# Nanobody contacts on a Natrialba output domain

The surface covered by the binder was a patch of helices and loops, mixing nonpolar and acidic side chains, on a halobacterial output domain-containing protein from Natrialba. All structures and outcomes here were computed, and no binding was measured.

Target, possibly one domain of the full protein: MDSKVHQRTNSTAGSTAMGQHDYDVDHTASLAVINAVSAVADRDPTELPPLYETIDPDALDALLSEQTETGVRPEVSFSYDGYAVTVVRTETQLSVEVTE

Starting nanobody: QVQLQESGGGLVQAGGSLRLSCAASGRTSSIFLMGWFRQAPGKEREFVAAIYWLGDITKYVDSVKGRFTISRDNSKNTVYLEMNSLKPEDTAVYYCGAQDVYRYGTDIEEGIAYWGQGTQVTVSS

This is the structural model for those sequences.
Amino acid sequence: MDSKVHQRTNSTAGSTAMGQHDYDVDHTASLAVINAVSAVADRDPTELPPLYETIDPDALDALLSEQTETGVRPEVSFSYDGYAVTVVRTETQLSVEVTE
Amino acid sequence: QVQLQESGGGLVQAGGSLRLSCAASGRTSSIFLMGWFRQAPGKEREFVAAIYWLGDITKYVDSVKGRFTISRDNSKNTVYLEMNSLKPEDTAVYYCGAQDVYRYGTDIEEGIAYWGQGTQVTVSS
């Protein structure tokens, strides 16, 4: 049975899969953001503006590395390379939503 | 806080093949990119190949395109360089390098935060 794929949760922002990317919680949020935007933009990661010119990667990673408790799901939203980016940590995944 | 260990170097005849490995240990979760660099005697170190840690985008210096292949196995925190059709001008010490997400740069070598100690590749004619 198709139980759990390492796949996105449905995005309410649109009908396409380009909006949501899911990553193992063992990865940093910064790396997840760069990878997700690189995939959506179809550009190499180094062809994007460096993430640290937009948001402090240490702060982002620290915020989203904290434990998840009932009713607490850390979430950060910002603009990066012209995209609206939202990162949410769940119990098992980092979820990166990229919309434009 | 990331340690890199190269292996797989050696002596090979022109036209032969070698596979280099670079195993990363320590705090590997923030690795942005890993790559291979080489330095021949009397020459400056030069970029050879790189691969981003998430995704499958690779980059190569023109002189190795079609002959060298970089790949990664994230479950082992390891990057490989498969070198085929080796030429005497490929003789060099090969270094593994890694950038982290906190200080990567557009110049791949300048952004390297962690270096291995190098492994010798010698290609005889």

Numbering runs sequentially along each chain, without an antibody scheme. Residues belong to the binder unless labelled as the target's. A script chose the mutations, applying each set to the running best.

## The aromatic contacts

The first variant paired p.Tyr52Phe with p.Tyr102Trp. In CDR2, Tyr52 had rested on target Pro45 and Thr46 and hydrogen-bonded to the latter. In CDR3, Tyr102 had covered target Pro57 and Asp58 and bonded to target Asp61. Predicted binding was essentially unchanged, so the starting design stayed. Phe52 kept the packing without the bond, and Trp102 reached target Tyr52 and Asp56 and bonded to target Asp58. Tyr104 lost its hold on target Tyr52, so gains and losses may have cancelled.

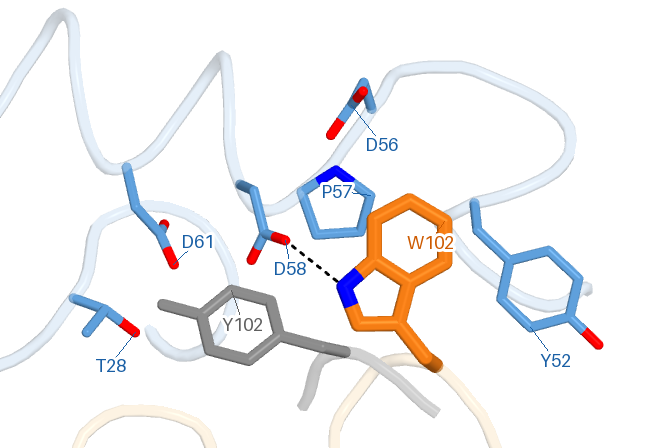
Close-up of p.Tyr102Trp near target Tyr52, Asp56, Pro57, Asp58 and Asp61, with the old side chain gray, the new one orange and target residues blue. Only one of the repeated predictions is pictured each time, with dashes for its possible hydrogen bonds; the text goes by what most predictions agree on, which may be fewer bonds.

Next came p.Phe32Leu and p.Ile108Leu. Phe32 of CDR1 had lain against target Leu31, Ile34, Pro45 and Thr46, while Ile108 of CDR3 had no consistent contact. The variant scored above the start and became the running best. Leu32 retained only target Leu31, and Leu108 grazed target Thr46. However, Val101 gained target Ile34, and Tyr104 gained target Thr46, suggesting that a smaller side chain at 32 let CDR3 settle closer.

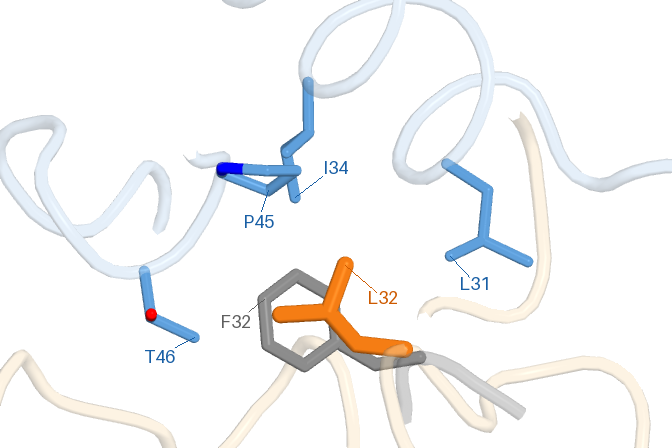
Position 32, with p.Phe32Leu, beside target Leu31, Ile34, Pro45 and Thr46.

## CDR2 and the edge of CDR3

The mutation p.Leu54Asn replaced a leucine nestled among target Tyr23, His27, Leu31 and Asn35, and p.Arg103Leu replaced an arginine that only brushed target Tyr52. Predicted binding was much weaker, and the complex could not be modelled reliably. A polar amide plausibly suited the leucine's largely nonpolar site poorly, although losing the arginine may also have mattered.

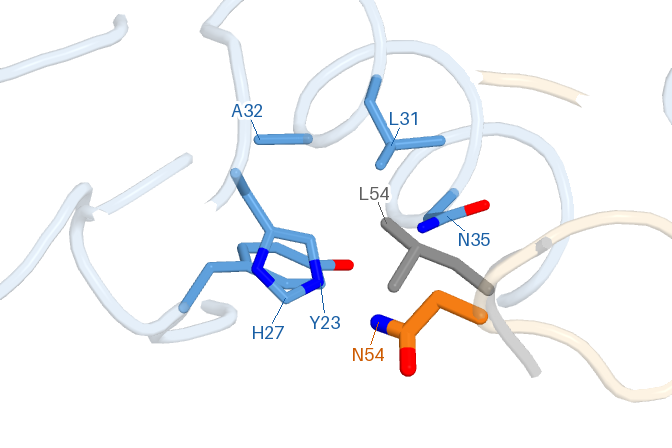
Target Tyr23, His27, Leu31 and Asn35 around p.Leu54Asn.

Another variant combined p.Tyr52Arg with p.Gly105Glu. The tyrosine had spanned target Asp44 to Thr46, and the glycine had sat at the fringe of target Thr46. This pair was expected to reduce affinity greatly and gave no dependable binding orientation. Despite the nearby aspartate, a flexible, charged arginine may have been a poor substitute for a flat ring against proline.

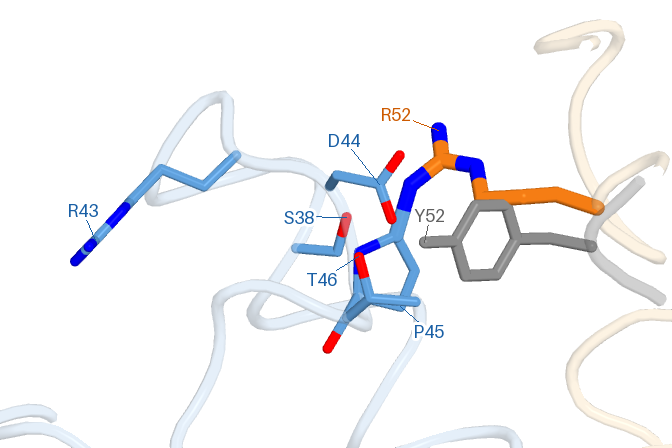
The p.Tyr52Arg site with target Arg43, Asp44, Pro45 and Thr46.

## CDR3 and the Pro57–Asp61 helix of the target

The following mutations were p.Tyr102Arg and p.Thr106Ser. Tyr102 had contacted target Pro57 and Asp58, and Thr106 had hydrogen-bonded to the backbone of target Thr46. Predicted binding improved, and both were carried forward. Ser106 preserved the backbone-to-backbone bond, and Arg102 lay against target Asp58. A positive charge probably suited this acidic patch, though no salt bridge from Arg102 appeared at this stage.

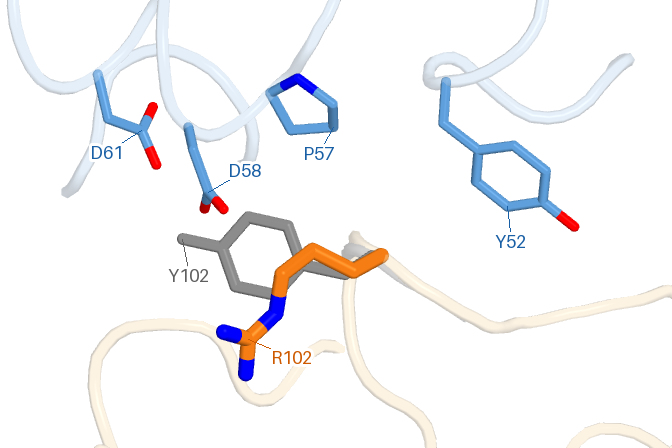
Target Tyr52, Pro57, Asp58 and Asp61 facing p.Tyr102Arg.

A broader variant carried p.Ser29Tyr, p.Tyr52Glu, p.Val101Ile and p.Arg102Asn. Ser29 had skimmed target Thr28 and Leu31, and Tyr52 had covered target Asp44 to Thr46. Val101 had met target Leu31, Ile34 and Pro57, and Arg102 target Asp58. The modelled interface deteriorated sharply. Tyr29 and Asn102 made only faint contact, Ile101 traded target Leu31 for target Ser30, and Glu52 put a negative charge beside target Asp44. Repulsion there, along with the lost positive charge at 102, was a likely contributor.

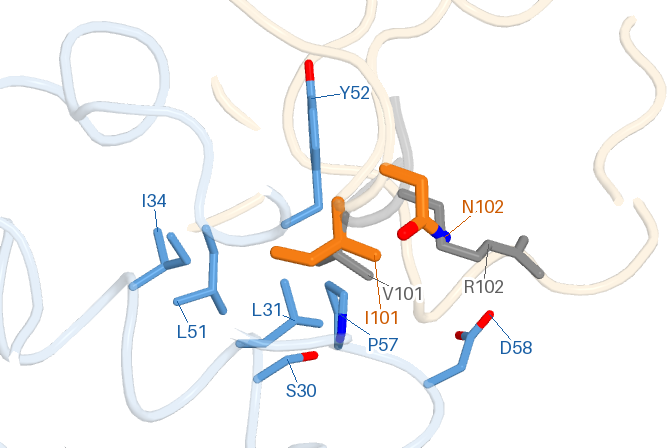
The mutations p.Val101Ile and p.Arg102Asn near target Ser30, Leu31, Ile34, Pro57 and Asp58.

Then p.Arg27Ser, p.Leu32Thr and p.Arg103Tyr were tried together. Arg27 had formed a salt bridge with target Asp58, Leu32 had touched target Leu31 and Ile34, and Arg103 had been peripheral. The variant scored far below the running best. The binder shifted, Ser27 made no lasting contact, Thr32 kept only target Leu31, and Tyr52 came away from target Thr46. Tyr103 reached target Tyr52, Pro57 and Asp58, apparently too little to offset the lost charges and packing.

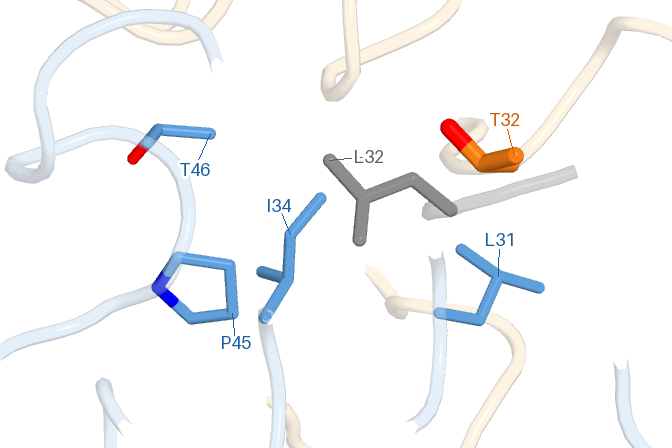
Position 32, with p.Leu32Thr, and target Leu31, Ile34, Pro45 and Thr46.

## The target's Thr28 and Pro45–Leu51 segments

The next set was p.Ser29Gly, p.Tyr104Gln and p.Gly105Asp. Positions 29 and 105 had made only glancing contact. Tyr104 had lain against target Ile34, Thr46, Pro50 and Tyr52, bonding to the backbone of target Leu51. Predicted binding was stronger, and this became the running best.

Gln104 kept target Ile34 and Pro50 while hydrogen-bonding to target Tyr80 and the backbone of target Pro45, Pro49 and Leu51. An amide both donates and accepts hydrogen bonds, which likely suited this loop. Gly29 bonded backbone to backbone with target Thr28, and Asp105 remained peripheral. Arg102 formed salt bridges with target Asp58 and Asp61 as Arg27 lost its own, while Leu32 moved from target Leu31 and Ile34 to target Pro45. No one mutation could be credited.

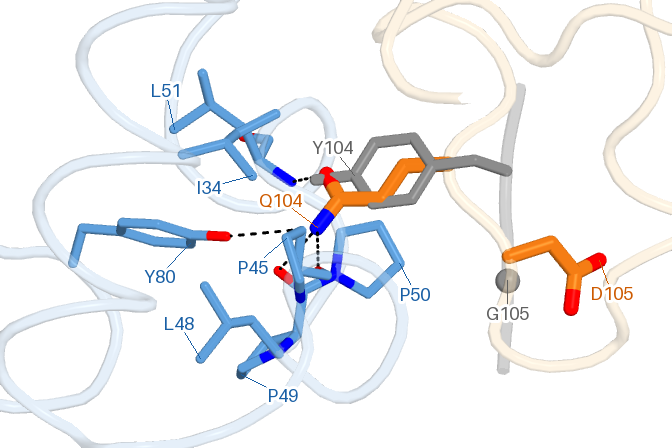
The mutations p.Tyr104Gln and p.Gly105Asp with target Ile34, Pro45, Pro49, Pro50, Leu51 and Tyr80.

A further variant joined p.Ser30Gly, p.Tyr52Arg and p.Val101Leu. Ser30 had touched target Thr28, Tyr52 target Asp44 to Thr46, and Val101 target Ser30, Leu31 and Ile34. Predicted binding was greatly reduced, with no trustworthy model of the complex. Arginine at 52 had now accompanied this result twice, making it the leading suspect, although the longer Leu101 may also have fitted badly.

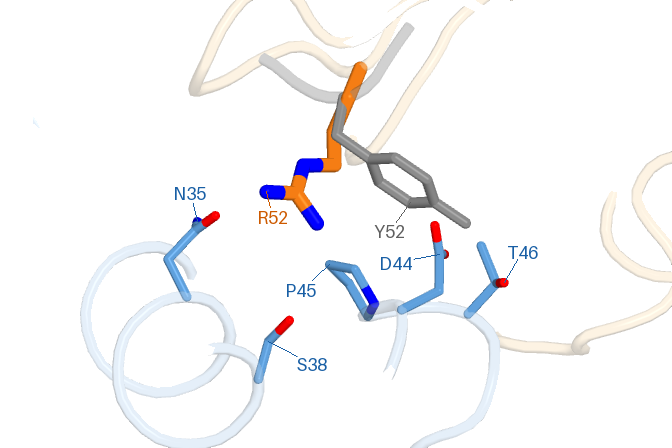
Target Asn35, Ser38, Asp44, Pro45 and Thr46 around p.Tyr52Arg.

The pair p.Gly29Ile and p.Ser106Gly altered residues whose backbones had bonded to target Thr28 and Thr46, respectively. The variant scored well below the running best. Gly106 kept its bond, but Ile29 offered only side-chain contact with target Thr28, and Leu32 left target Pro45. A branched side chain may have blocked the close approach that glycine allowed, while Gly106 may have loosened CDR3.

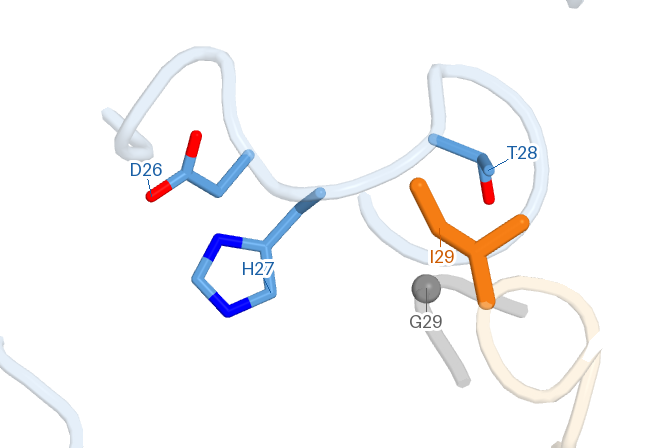
The p.Gly29Ile site beside target Asp26, His27 and Thr28.

## The target's Ser30–Asn35 helix and Asp44–Thr46 stretch

The mutations p.Ser30Gly, p.Tyr52Pro, p.Leu54Met and p.Arg103Gly came together. Ser30 had met target Thr28, Tyr52 target Asp44 to Thr46, and Leu54 the site around target Leu31, while Arg103 had skirted target Tyr52. The modelled interface deteriorated severely. The binder moved, leaving Pro52 with only target Thr46, Met54 with only target Asn35, and both glycines with little or no contact. Lys59 also lost its salt bridge to target Asp44. Proline may have reshaped CDR2 as well as removing the aromatic surface.

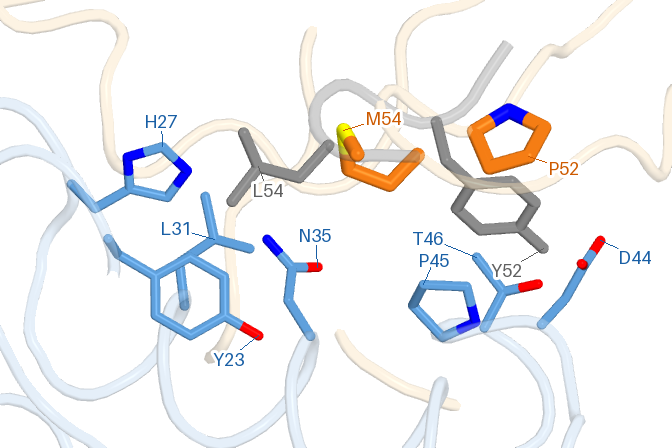
The mutations p.Leu54Met and p.Tyr52Pro with target Tyr23, His27, Leu31, Asn35 and Asp44 to Thr46.

Next were p.Trp53Phe, p.Gln99Arg and p.Val101Ala. Trp53 and Gln99 had just reached target His27 and Thr46, respectively, whereas Val101 had sat against target Ser30, Leu31 and Ile34. Predicted binding was far weaker. Phe53 lost contact, Arg99 stayed marginal, and Ala101 held only target Leu31. Alanine probably left the helix face underfilled, and Arg102 also lost its salt bridge to target Asp61.

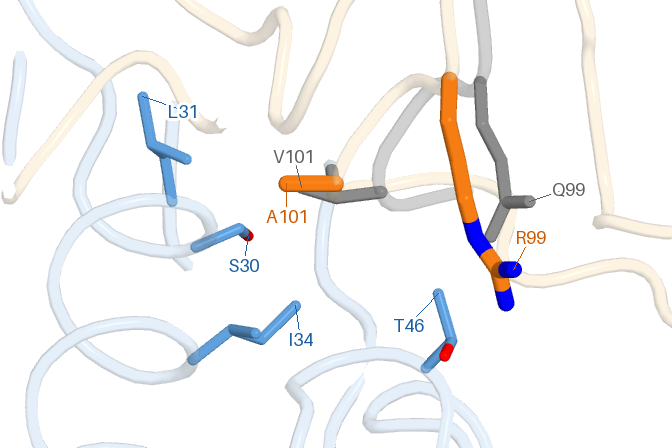
The mutations p.Val101Ala and p.Gln99Arg near target Ser30, Leu31, Ile34 and Thr46.

One variant changed only CDR2, through p.Tyr52Phe, p.Trp53Leu, p.Gly55Ser and p.Ile57Gly. Tyr52 had hydrogen-bonded to target Thr46, and Ile57 had leaned on target Asp44. Trp53 and Gly55 had grazed target His27 and Asn35, respectively. The set was expected to enhance affinity and was carried forward. Phe52 still covered target Asp44 to Thr46, so the hydroxyl appeared dispensable. Leu53 and Gly57 made no regular contact, and Ser55 very little. Leu32 regained target Leu31 and Ile34, which may have helped, but the mutated residues' own contacts did not explain the gain.

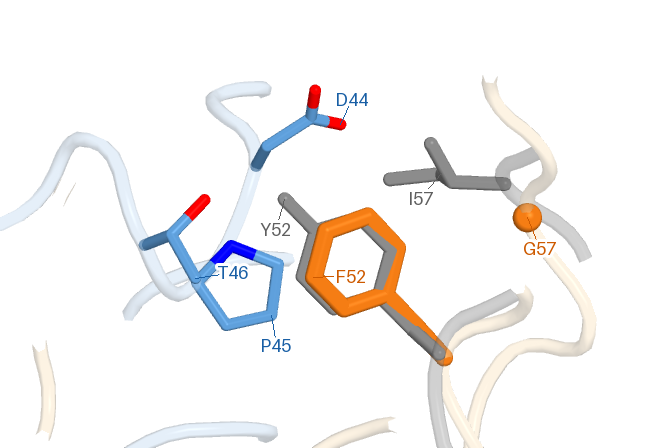
Target Asp44, Pro45 and Thr46 alongside p.Tyr52Phe and p.Ile57Gly.

## Leu54, Gln104 and the flanking loops

The pair p.Leu54Gly and p.Gln104Phe replaced the leucine against target Tyr23, His27, Leu31 and Asn35 and the glutamine bonded into the target's Pro45–Leu51 segment. Predicted binding was reduced. Gly54 all but vacated its site. Phe104 lay against target Ile34, Thr46 and Leu48 to Pro50 but made none of the amide's hydrogen bonds. Either loss could have accounted for the decline.

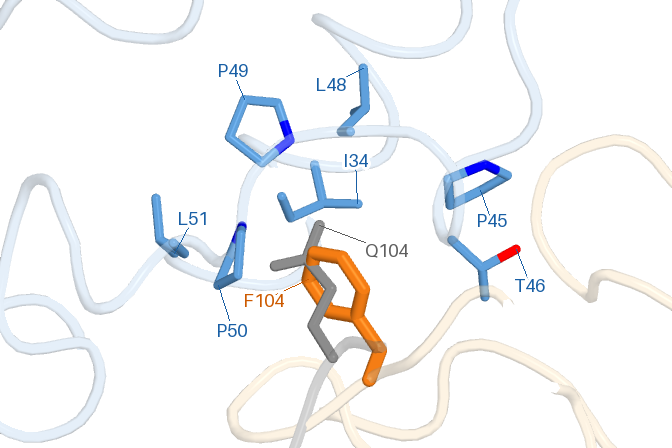
The p.Gln104Phe site among target Ile34, Pro45, Thr46 and Leu48 to Leu51.

Another set comprised p.Gly29Thr, p.Leu54Trp, p.Arg103Trp and p.Asp105Thr. Gly29 had bonded to target Thr28, Leu54 had reached from target Tyr23 to Asn35, and the other two had been peripheral. The variant scored far below the running best. Thr29 met target Asp26 but lost the backbone bond, Trp54 no longer contacted target Tyr23, and positions 103 and 105 stayed at the margin. The added bulk may have kept CDR1 and CDR2 from seating properly.

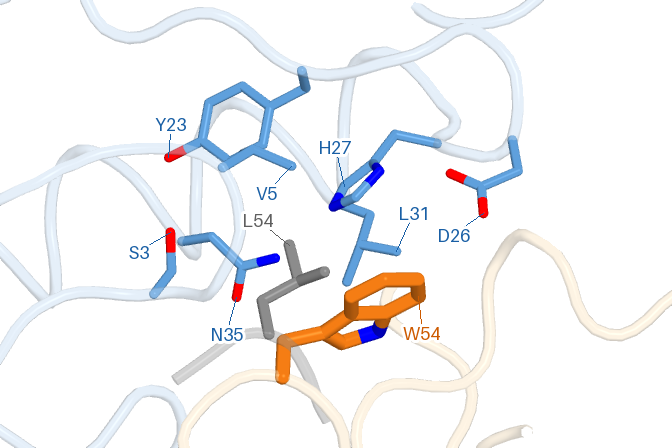
Target Tyr23, Asp26, His27, Leu31 and Asn35 surrounding p.Leu54Trp.

The mutations p.Leu33Tyr and p.Asp105Arg affected residues that had only skimmed target Thr46. Predicted binding was weaker. Tyr33 pressed against that threonine and Arg105 hydrogen-bonded to target Tyr52, but Ser106 and Leu108 lost target Thr46, and Gln104 lost target Ile34. The new contacts seemed to come at the cost of CDR3's established fit.

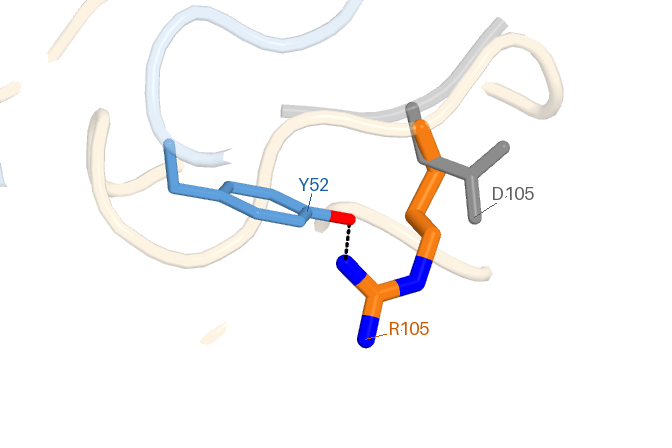
The p.Asp105Arg site next to target Tyr52.

In CDR1, p.Gly29Ser was paired with p.Leu32Ala. The glycine had bonded to the backbone of target Thr28, and the leucine had bridged target Leu31, Ile34 and Pro45. These changes were expected to reduce affinity substantially. Both new residues made only faint contact, and Ser106 lost its bond to target Thr46. Alanine was probably too short for this nonpolar patch, and even serine at 29 did not preserve the backbone pairing.

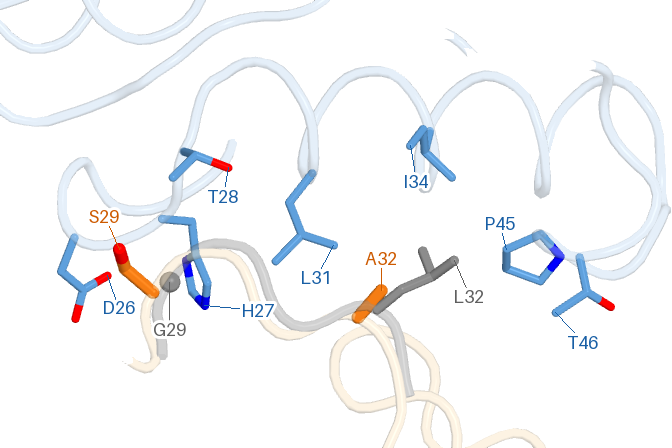
The mutations p.Gly29Ser and p.Leu32Ala with target Asp26 to Thr28, Leu31, Ile34, Pro45 and Thr46.

## What the predictions favor

The best design overall was the variant that introduced p.Tyr52Phe, p.Trp53Leu, p.Gly55Ser and p.Ile57Gly. It also retained p.Ser29Gly, p.Phe32Leu, p.Tyr102Arg, p.Tyr104Gln, p.Gly105Asp, p.Thr106Ser and p.Ile108Leu. It scored far above the start, with a confidently modelled interface.

Final nanobody: QVQLQESGGGLVQAGGSLRLSCAASGRTGSILLMGWFRQAPGKEREFVAAIFLLSDGTKYVDSVKGRFTISRDNSKNTVYLEMNSLKPEDTAVYYCGAQDVRRQDSDLEEGIAYWGQGTQVTVSS

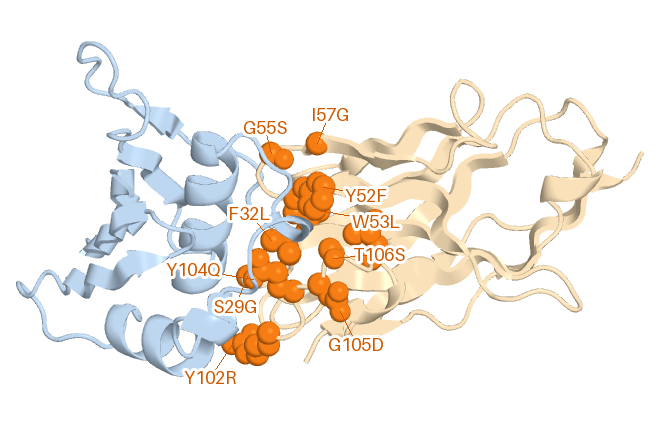
The final complex, with the target pale blue, the binder pale orange and side chains that differ from the start as orange spheres.

Because mutations always came in groups, preferences at single positions remain inferences. The predictions favored medium-sized aliphatic side chains around target Leu31 and Ile34, namely Leu32, Leu54 and Val101, and an aromatic ring at 52 over target Asp44 to Thr46. Among polar contacts, they favored Gln104 for the backbone of the target's Pro45–Leu51 segment, Arg102 for target Asp58 and Asp61, and the retained Lys59 for target Asp44. Gly29 and Ser106 supplied backbone bonds to target Thr28 and Thr46.

The predictions argued against charge or proline at 52, a side chain at 29, residues smaller than leucine at 32, and replacing Leu54 or Val101. Every variant that replaced Arg103 also scored far lower despite its slight contact, perhaps reflecting its charge near an acidic surface or the accompanying mutations. Larger side chains were not favored where their new contacts came at the expense of this packing and backbone bonding.